# A nanobody against the response regulator MprA

The target, MprA from Pseudomonadota: MDAKRVLLVDDDTANLEVLGDVLRSEGYAVVCARNGAEALACLNSARPDVVMLDYVMPTMDGATLARRLRENEQTRAIAIVMTSGLPEDMVRPRCSFYDAFLQKPYDVSQALATLATLGRHEEEESAAIAFDGNPCRLVE

The starting nanobody, numbered sequentially along its chain: QVQLQESGGGLVQAGGSLRLSCAASGSDISGHYAGWYRQAPGKQREFVAISGFSSIHYAGSVKGRFTISRDNAKNTVYLQMNSLEPEDTAVYYCNVAINSIRYWGQGTQVTVSA

Predicted starting complex, target first:
């Protein structure tokens, strides 16, 4: 069974690392990016099943990243989880390019439940995920 | 400045139990992620357990045998380890995530003999 591939995008590196550790323990393949520009660079060389991103980020915010993913034919189908400290009714009018929403602070169990329902592929190439040796792999 | 001090490690026979403690100072850990990781000789550090905002999560290899808990009044997080196996032998580290920073203790050795 191929691991579900998750790209986590958040400028809070402690949050990325904690969530990444938990997801990996559950069998996910996880790559982290600290902003939208790093996320796009990762996507040039790897295709995740799900991108989990923060609405507010420096350099390139989550709304801009989500729009770019939907505008590109190669990334349009990737599932998007939008996260924000703001309630969804404040986010959705400005950006609706996502498949699920988690308001911060969210519980790890909420994140796991959300990811379990997204990005499922009936049959996908298992060797297509190339997070190894790529600039998109965050190691601190 | 946040400091974490682990204690409770030692030598125990397989099937035995140990309770690890992690006393935090310099900041209140209530409301923050606090957890346990371990590193066996020659292996990468691995996740063991975490206590989050309202839920607890365990690595599959320890689920049902280990229990994480907190005493917020003592600013301390615990790991109760039951049914220990030689494969649990490692240095155990406490970790707390506060204000976008991860803090680590110095570690406590747990050795499980056959």
């Amino acid at each position: 069974m191929d691991a579900k591939r998750v790209l986590l995008v958040d400028d809070d590196t402690a949050n990325l690392e904690v969530l990444g550790d938990v997801l990996r323990s559950e069998g996910y393949a996880v790559v982290c990016a600290r902003n939208g520009a790093e996320a796009l660079a990762c996507l040039n060389s790897a295709r995740p099943d799900v991108v989990m991103l923060d609405y507010v980020m420096p350099t390139m915010d989550g709304a801009t990243l989500a729009r770019r993913l939907r505008e590109n034919e190669q990334t349009r189908a990737i599932a998007i989880v939008m996260t924000s400290g703001l309630p969804e009714d404040m986010v959705r009018p400005r950006c609706s390019f996502y498949d699920a929403f988690l308001q911060k602070p969210y519980d790890v169990s909420q994140a796991l439940a959300t990811l379990a329902t997204l990005g499922r592929h009936e049959e996908e190439e298992s060797a297509a995920i190339a997070f190894d040796g790529n600039p998109c792999r965050l190691v601190e | 400045q946040v400091q974490l001090q682990e204690s409770g490690g030692g030598l125990v026979q397989a099937g035995g139990s140990l309770r690890l403690s992690c006393a935090a100072s310099g900041s209140d850990i209530s409301g923050h992620y606090a957890g346990w990781y371990r590193q066996a000789p020659g292996k990468q550090r691995e996740f063991v357990a975490i206590s989050g905002f309202s839920s607890i999560h365990y690595a599959g290899s320890v689920k049902g045998r280990f229990t994480i808990s907190r005493d917020n009044a003592k600013n301390t997080v615990y790991l109760q380890m039951n049914s220990l196996e030689p494969e649990d032998t490692a240095v155990y580290y406490c970790n707390v995530a506060i204000n976008s920073i991860r803090y680590w203790g110095q570690g406590t050795q747990v050795t499980v003999s056959a």

All structures and binding effects here are computed rather than measured, and may be mistaken.

## CDR2, CDR3 and the target's acidic residues

Trial 1 makes S54N+R102H. In the binder, S54 hydrogen-bonds to target D107, while R102 lies against target A14 and forms salt bridges with E17 and D21. Taken as a pair, the substitutions appear to disfavor predicted binding strongly. N54 keeps only the backbone hydrogen bond, and H102 bonds to E17 without salt bridges. A short, mostly neutral histidine is probably a poor partner for these carboxylates.

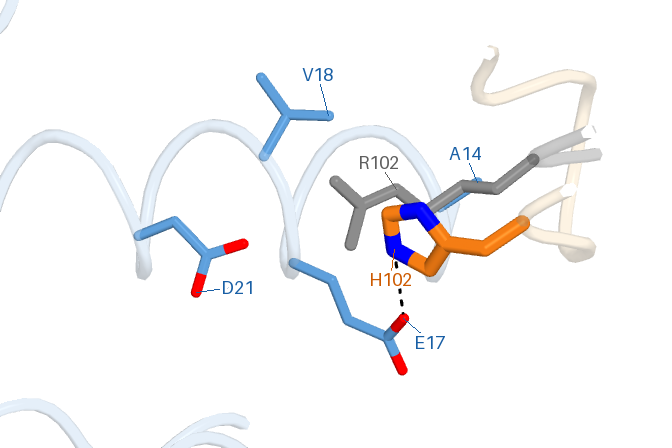
R102H beside target A14, E17, V18 and D21, with the old side chain gray, the new one orange and target residues blue. Here and below, any dashes link polar atoms that lie close in one sampled model; the text follows the consensus of the predictions, so the two can differ.

Trial 2 makes S55L+A97N. Binder S55 hydrogen-bonds to target D107, and A97 grazes target A14 and V18. Under this pair, the interface is expected to become much weaker. L55 trades its bonds to D107 for contact with target S109, while N97 bonds to the A14 backbone. Lost polar pairing, crowding at position 97 or both could be responsible.

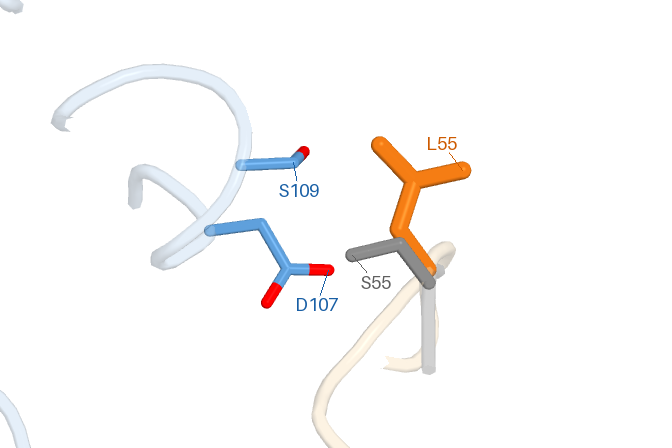
S55L with target D107 and S109.

Trial 3, S55V+A97I, replaces the same serine and alanine with branched hydrophobic residues. It weakens predicted binding. V55 rests against target D107 and V108 without hydrogen bonding. I97 meets target A14, but binder R102 loses A14 and Y33 loses target V18, suggesting that the added bulk unsettles neighboring contacts.

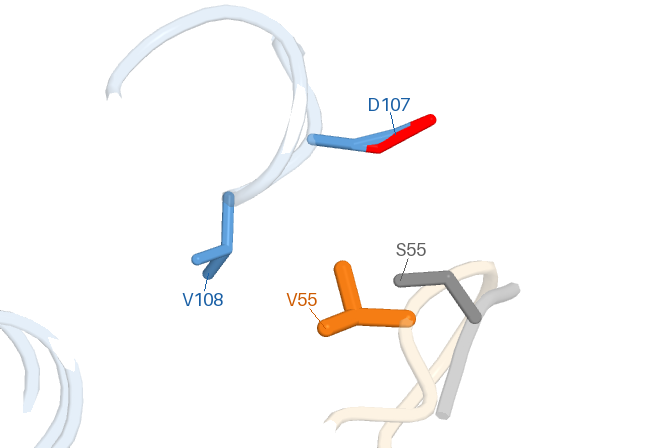
S55V with target D107 and V108, the old binder overlaid on the new pose.

Trial 4 applies S55N+S100Y, still to the starting design, where S55 bonds to target D107 and S100 to target D12. Per the model, the pair probably boosts affinity, and it becomes the running best. N55 sits against D107. Y100 touches target D11 and D12, hydrogen-bonds to D11 and makes a backbone hydrogen bond with T13, while binder A97 settles against target A14. Tyrosine's reach and asparagine's compact polar group may both suit these acidic loops, but their contributions are not separated.

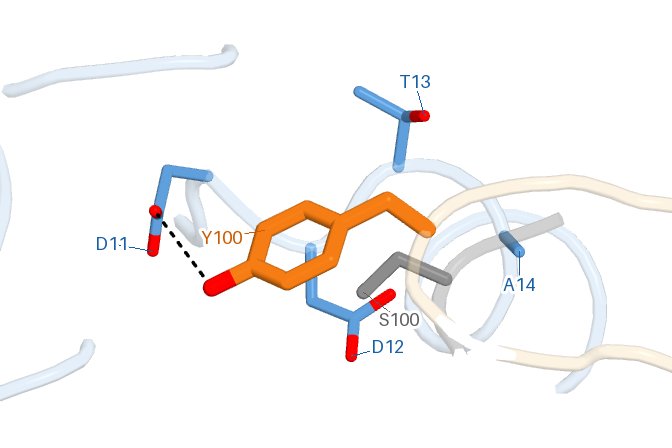
S100Y with target D11, D12, T13 and A14.

## The helix around target N15 and its neighboring loops

Trial 5 makes Y33N+Y58N. Y33 in CDR1 leans on target N15 and V18, whereas Y58 in CDR2 hardly reaches target E26. With the running best as the baseline, the pair raises predicted affinity and is carried forward alongside S55N+S100Y. N33 keeps V18 and hydrogen-bonds to N15, while N58 stays peripheral. Binder I50 moves from target V18 to V108, and H57 exchanges its packing against target V22 and E26 for L112. Amide pairing at position 33 and this repacking are plausible sources of the gain.

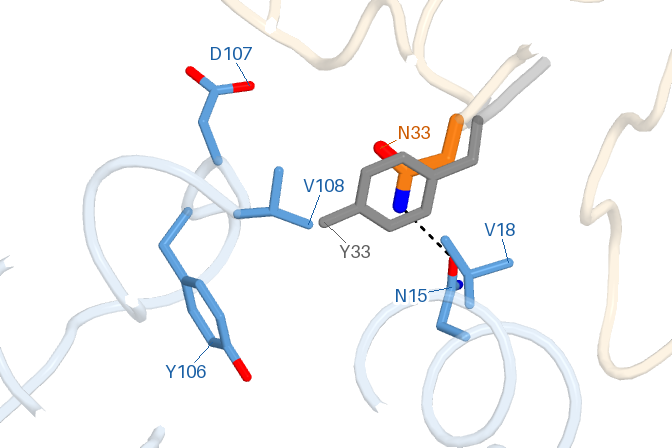
Y33N with target N15, V18, Y106, D107 and V108.

Trial 6 makes F53Y+Y100S. Binder F53 covers target P105 and Y106 and has a backbone hydrogen bond with D107, while Y100 engages target D11 and D12. Taken together, the substitutions appear roughly binding-neutral in the model and are not kept. Y53 preserves the ring's contacts and also lies against D107, to which binder N55 gains a hydrogen bond. S100 bonds to D12. Either the tyrosine at 100 is dispensable, or the changes offset each other.

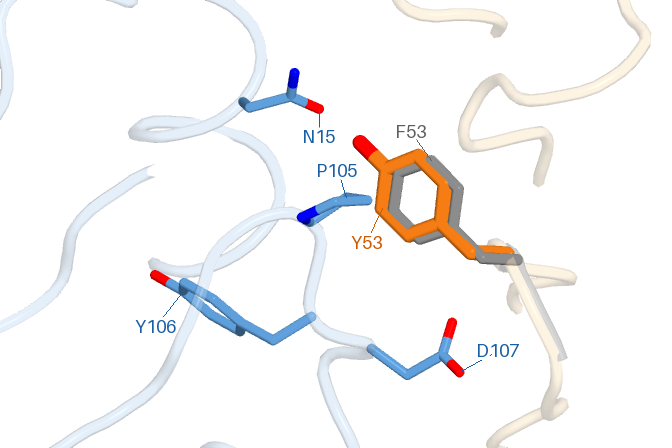
F53Y with target N15, P105, Y106 and D107, the old binder overlaid on the new pose.

Trial 7, A97G+Y100E, replaces the CDR3 methyl group touching target A14 and the tyrosine bonded to target D11. Under these substitutions, the modelled interface becomes much weaker. G97 has no stable contact, E100 approaches target D12, and binder N33 loses its bond to target N15. Repulsion between carboxylates is a likely cost, and glycine may also loosen the loop.

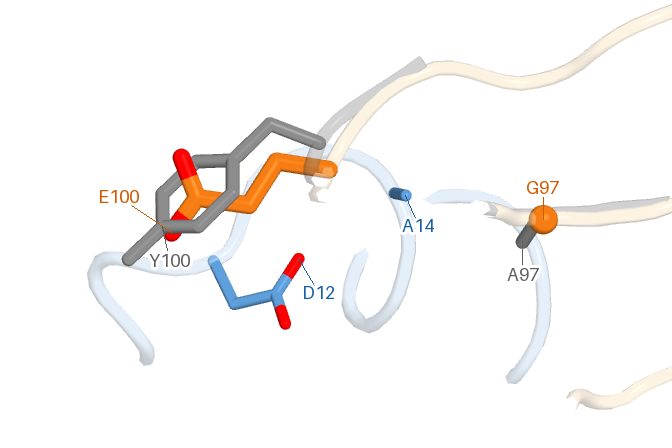
A97G+Y100E with target D12 and A14, the old binder overlaid on the new pose.

Trial 8 makes N55H+I101Y. Binder N55 meets target D107 through packing and a backbone hydrogen bond, and I101 only brushes target A14. The pair greatly weakens predicted binding. H55 and Y101 keep their predecessors' contacts, so these do not explain the drop. The cost may be indirect, since binder N33 loses its bond to target N15, and binder I50 and A97 come away from target V108 and A14.

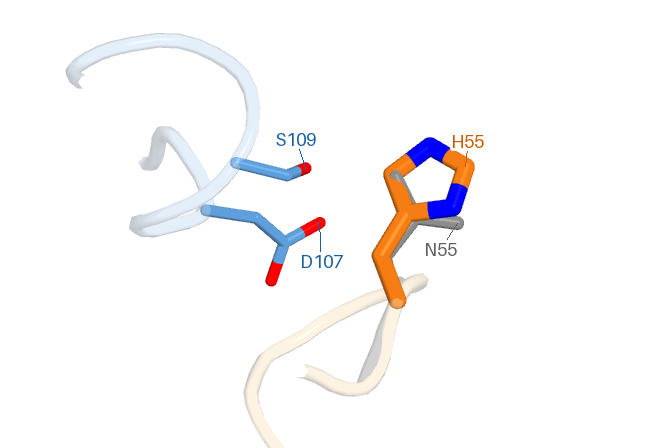
N55H with target D107 and S109.

## The target's P105 loop and its E17–D21 patch

Trial 9 makes F53Y+N58D. Binder F53 rests on target P105 and Y106, and N58 skims target E26. Per the model, the pair probably does little to affinity, and the running best stands. Y53 again adds contact with target D107, while D58 remains marginal. Position 53 seems to accept a hydroxyl on its ring, and position 58 may be too peripheral for charge to matter much.

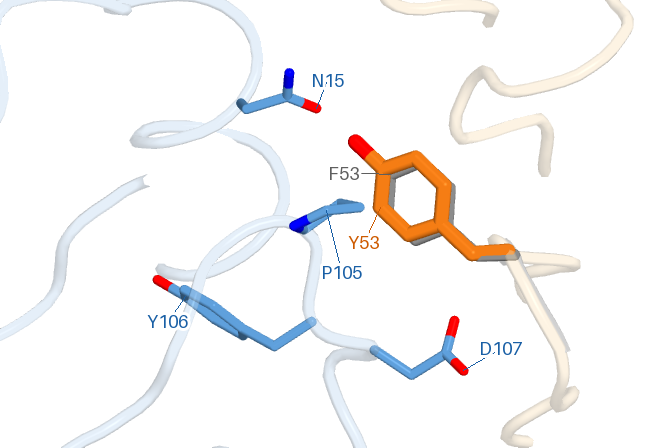
F53Y with target N15, P105, Y106 and D107, the old binder superimposed on the new pose.

Trial 10 makes S54V+R102G. Binder S54 has a backbone hydrogen bond with target D107. R102 stretches over target A14, E17 and V18 and forms salt bridges with E17 and D21. Against the running best, predicted affinity falls sharply. The model cannot place this variant reliably, so its contacts are unknown. Glycine offers neither arginine's charge nor its surface, and valine may strain CDR2.

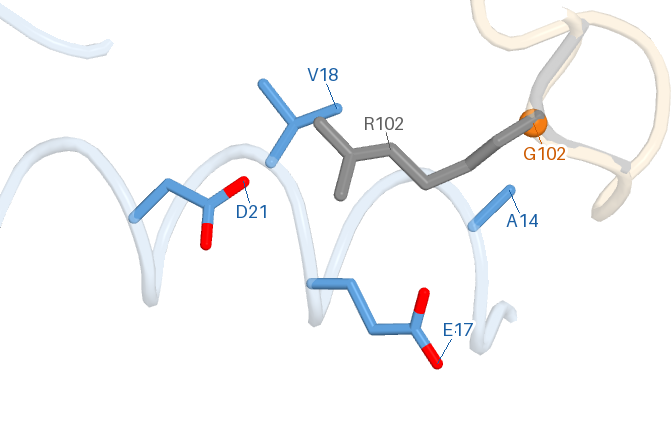
R102G with target A14, E17, V18 and D21, the variant overlaid on the earlier design's pose.

Trial 11 makes F53R+H57M. Binder F53 covers target P105 and Y106, while H57 bonds to target E26 and touches V108 and L112. Taken jointly, the substitutions appear to disfavor computed binding heavily. The binder shifts: R53 retains only P105, and M57 keeps the hydrophobic contacts without the E26 bond. Positions 53 to 55 lose their backbone hydrogen bonds with target D107, suggesting that the phenyl ring, the histidine or both help seat CDR2.

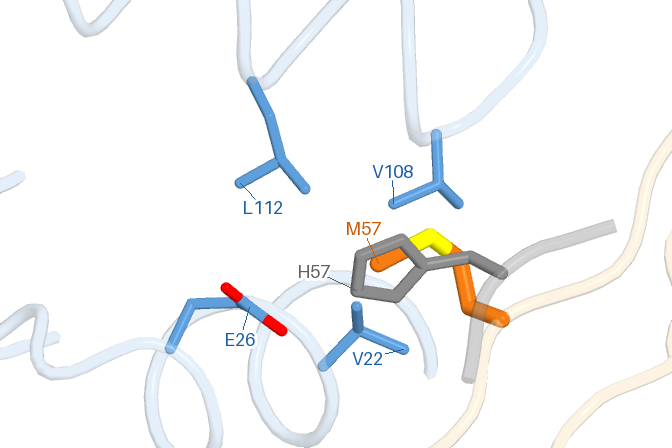
H57M with target V22, E26, V108 and L112.

Trial 12, H57K+R102N, replaces the histidine bonded to target E26 and the arginine paired with target E17 and D21. Under this pair, the interface is expected to become far weaker. No dependable binding geometry emerges. Positive charge added at 57 apparently cannot make up for its removal at 102, and lysine may carry its own cost.

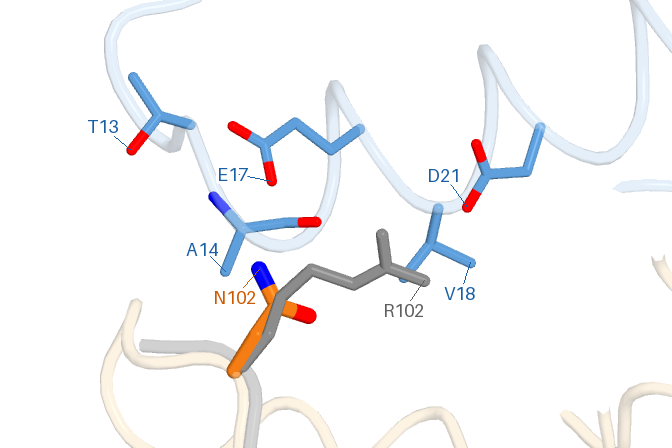
R102N with target T13, A14, E17, V18 and D21, the variant overlaid on the earlier design's pose.

Trial 13 makes F53L+N55Y. Both old residues have backbone hydrogen bonds with target D107, and F53 also covers target P105 and Y106. The pair markedly weakens modelled binding. L53 scarcely reaches P105, Y55 lies against target L19 and Y106, and the backbone bonds to D107 disappear, including that of binder S54. Moving aromatic bulk from 53 to 55 probably misaligns the loop.

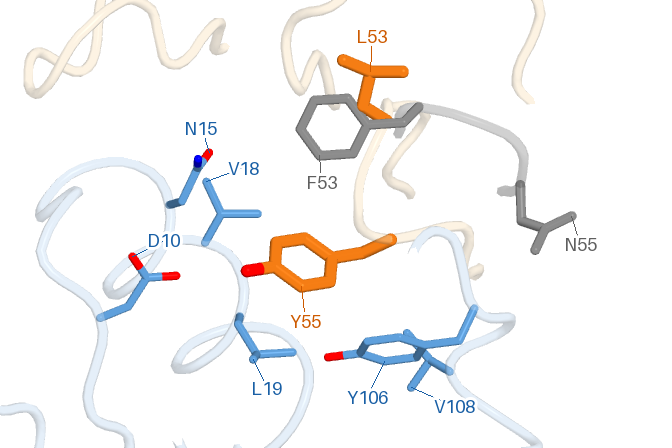
F53L+N55Y with target D10, N15, V18, L19, Y106 and V108, the old binder overlaid on the new pose.

Trial 14, S54G+R102M, returns to the serine at target D107 and the arginine bridging target E17 and D21. Per the model, it probably lowers affinity a great deal. M102 preserves packing against target A14, E17 and V18 but forms no salt bridges, and G54 nearly loses D107. Packing without charge seems insufficient at 102, although glycine's flexibility could share the blame.

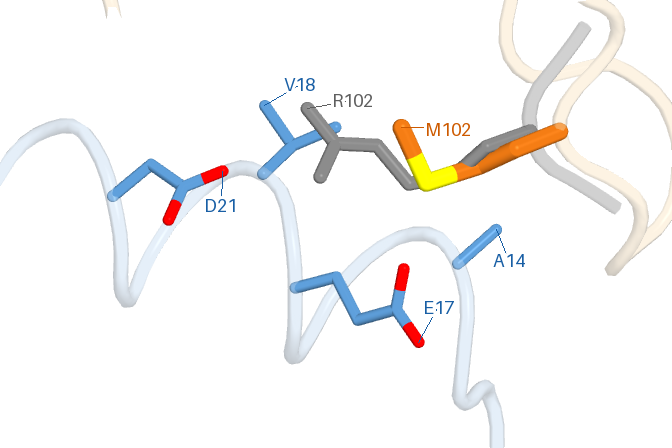
R102M with target A14, E17, V18 and D21.

Trial 15, S54A+R102H, replaces the same serine and arginine. With the running best as the baseline, it lowers predicted affinity steeply. A54 keeps the backbone bond with target D107, but the binder shifts, and H102 lies against target A14, N15 and V18 without salt bridges. Binder Y37 loses its bond to target D21, and N33 leaves target N15 and V18 for Y106 and V108. Arginine's absence seems the likelier cause, though it is not isolated.

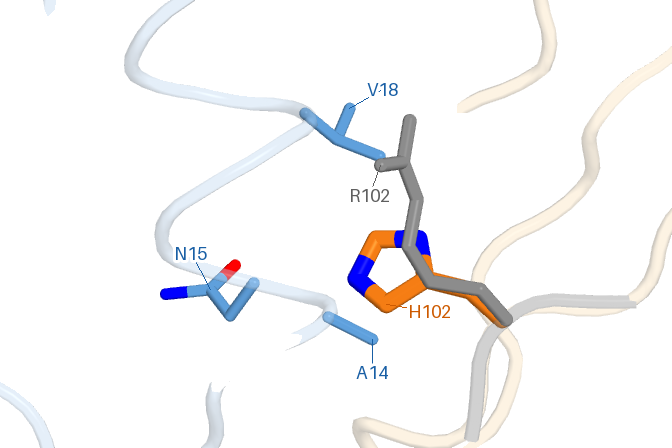
R102H with target A14, N15 and V18, the old binder overlaid on the new pose.

## The surface around target A14 and V18

Trial 16, N33Y+Y100S, restores two starting residues. Binder N33 bonds to target N15 and touches V18, while Y100 bonds to target D11. Taken as a pair, the reversions appear to disfavor predicted binding. Y33 touches target V18 and V108 and bonds to the Y106 backbone instead of N15, and S100 bonds to target D12. Because Y100S is tolerated alongside F53Y, the loss probably owes more to position 33.

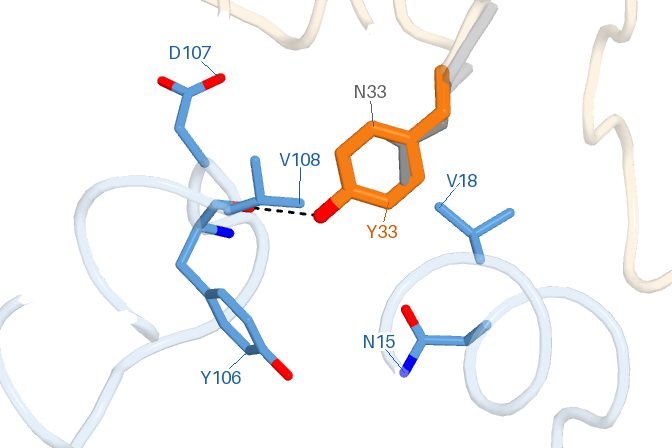
N33Y with target N15, V18, Y106, D107 and V108.

Trial 17 makes G52L+A97Y. Binder G52 is in faint contact with target D107, and A97 fits against target A14. Under these substitutions, the computed interface becomes much weaker. The variant's placement is too uncertain to assign contacts, but either bulky side chain may exceed the available room.

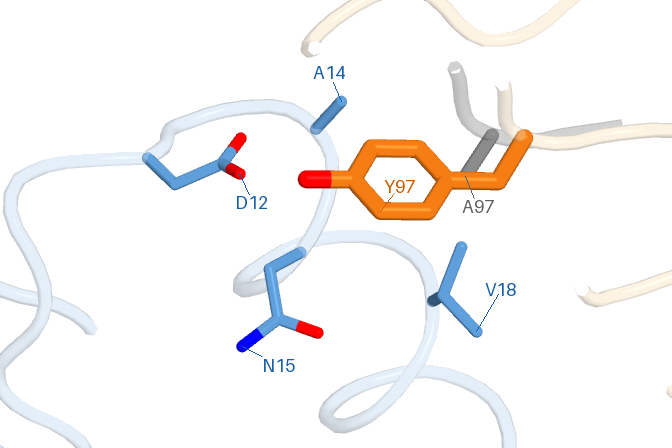
A97Y with target D12, A14, N15 and V18.

## What MprA wants from a binder

The overall best is the design from trial 5, carrying Y33N+S55N+Y58N+S100Y, and it is predicted to bind far better than the start.

Its sequence: QVQLQESGGGLVQAGGSLRLSCAASGSDISGHNAGWYRQAPGKQREFVAISGFSNIHNAGSVKGRFTISRDNAKNTVYLQMNSLEPEDTAVYYCNVAINYIRYWGQGTQVTVSA

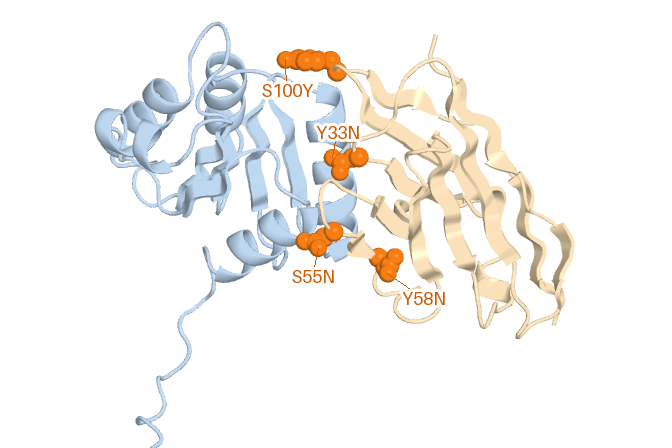
The final complex, with the target pale blue, the binder pale orange and side chains that differ from the start as orange spheres.

The predictions favor arginine at binder position 102, where it covers a hydrophobic patch and pairs with target E17 and D21. In CDR2 they favor phenylalanine or tyrosine at 53 over target P105 and Y106, compact polar residues at 54 and 55 along target D107, and histidine at 57 between target E26 and L112. Asparagine at 33 suits target N15, and alanine at 97 suits target A14. Binder Y37, F47 and I50 support the interface but are untested. Position 100 appears to accept tyrosine or serine, and 58 seems permissive.

The predictions disfavor replacing R102, losing the ring at 53, placing hydrophobic or bulky residues at 55, enlarging or removing the methyl group at 97, and bringing a carboxylate near target D12. Since every trial changes two positions, each preference remains an inference from paired substitutions.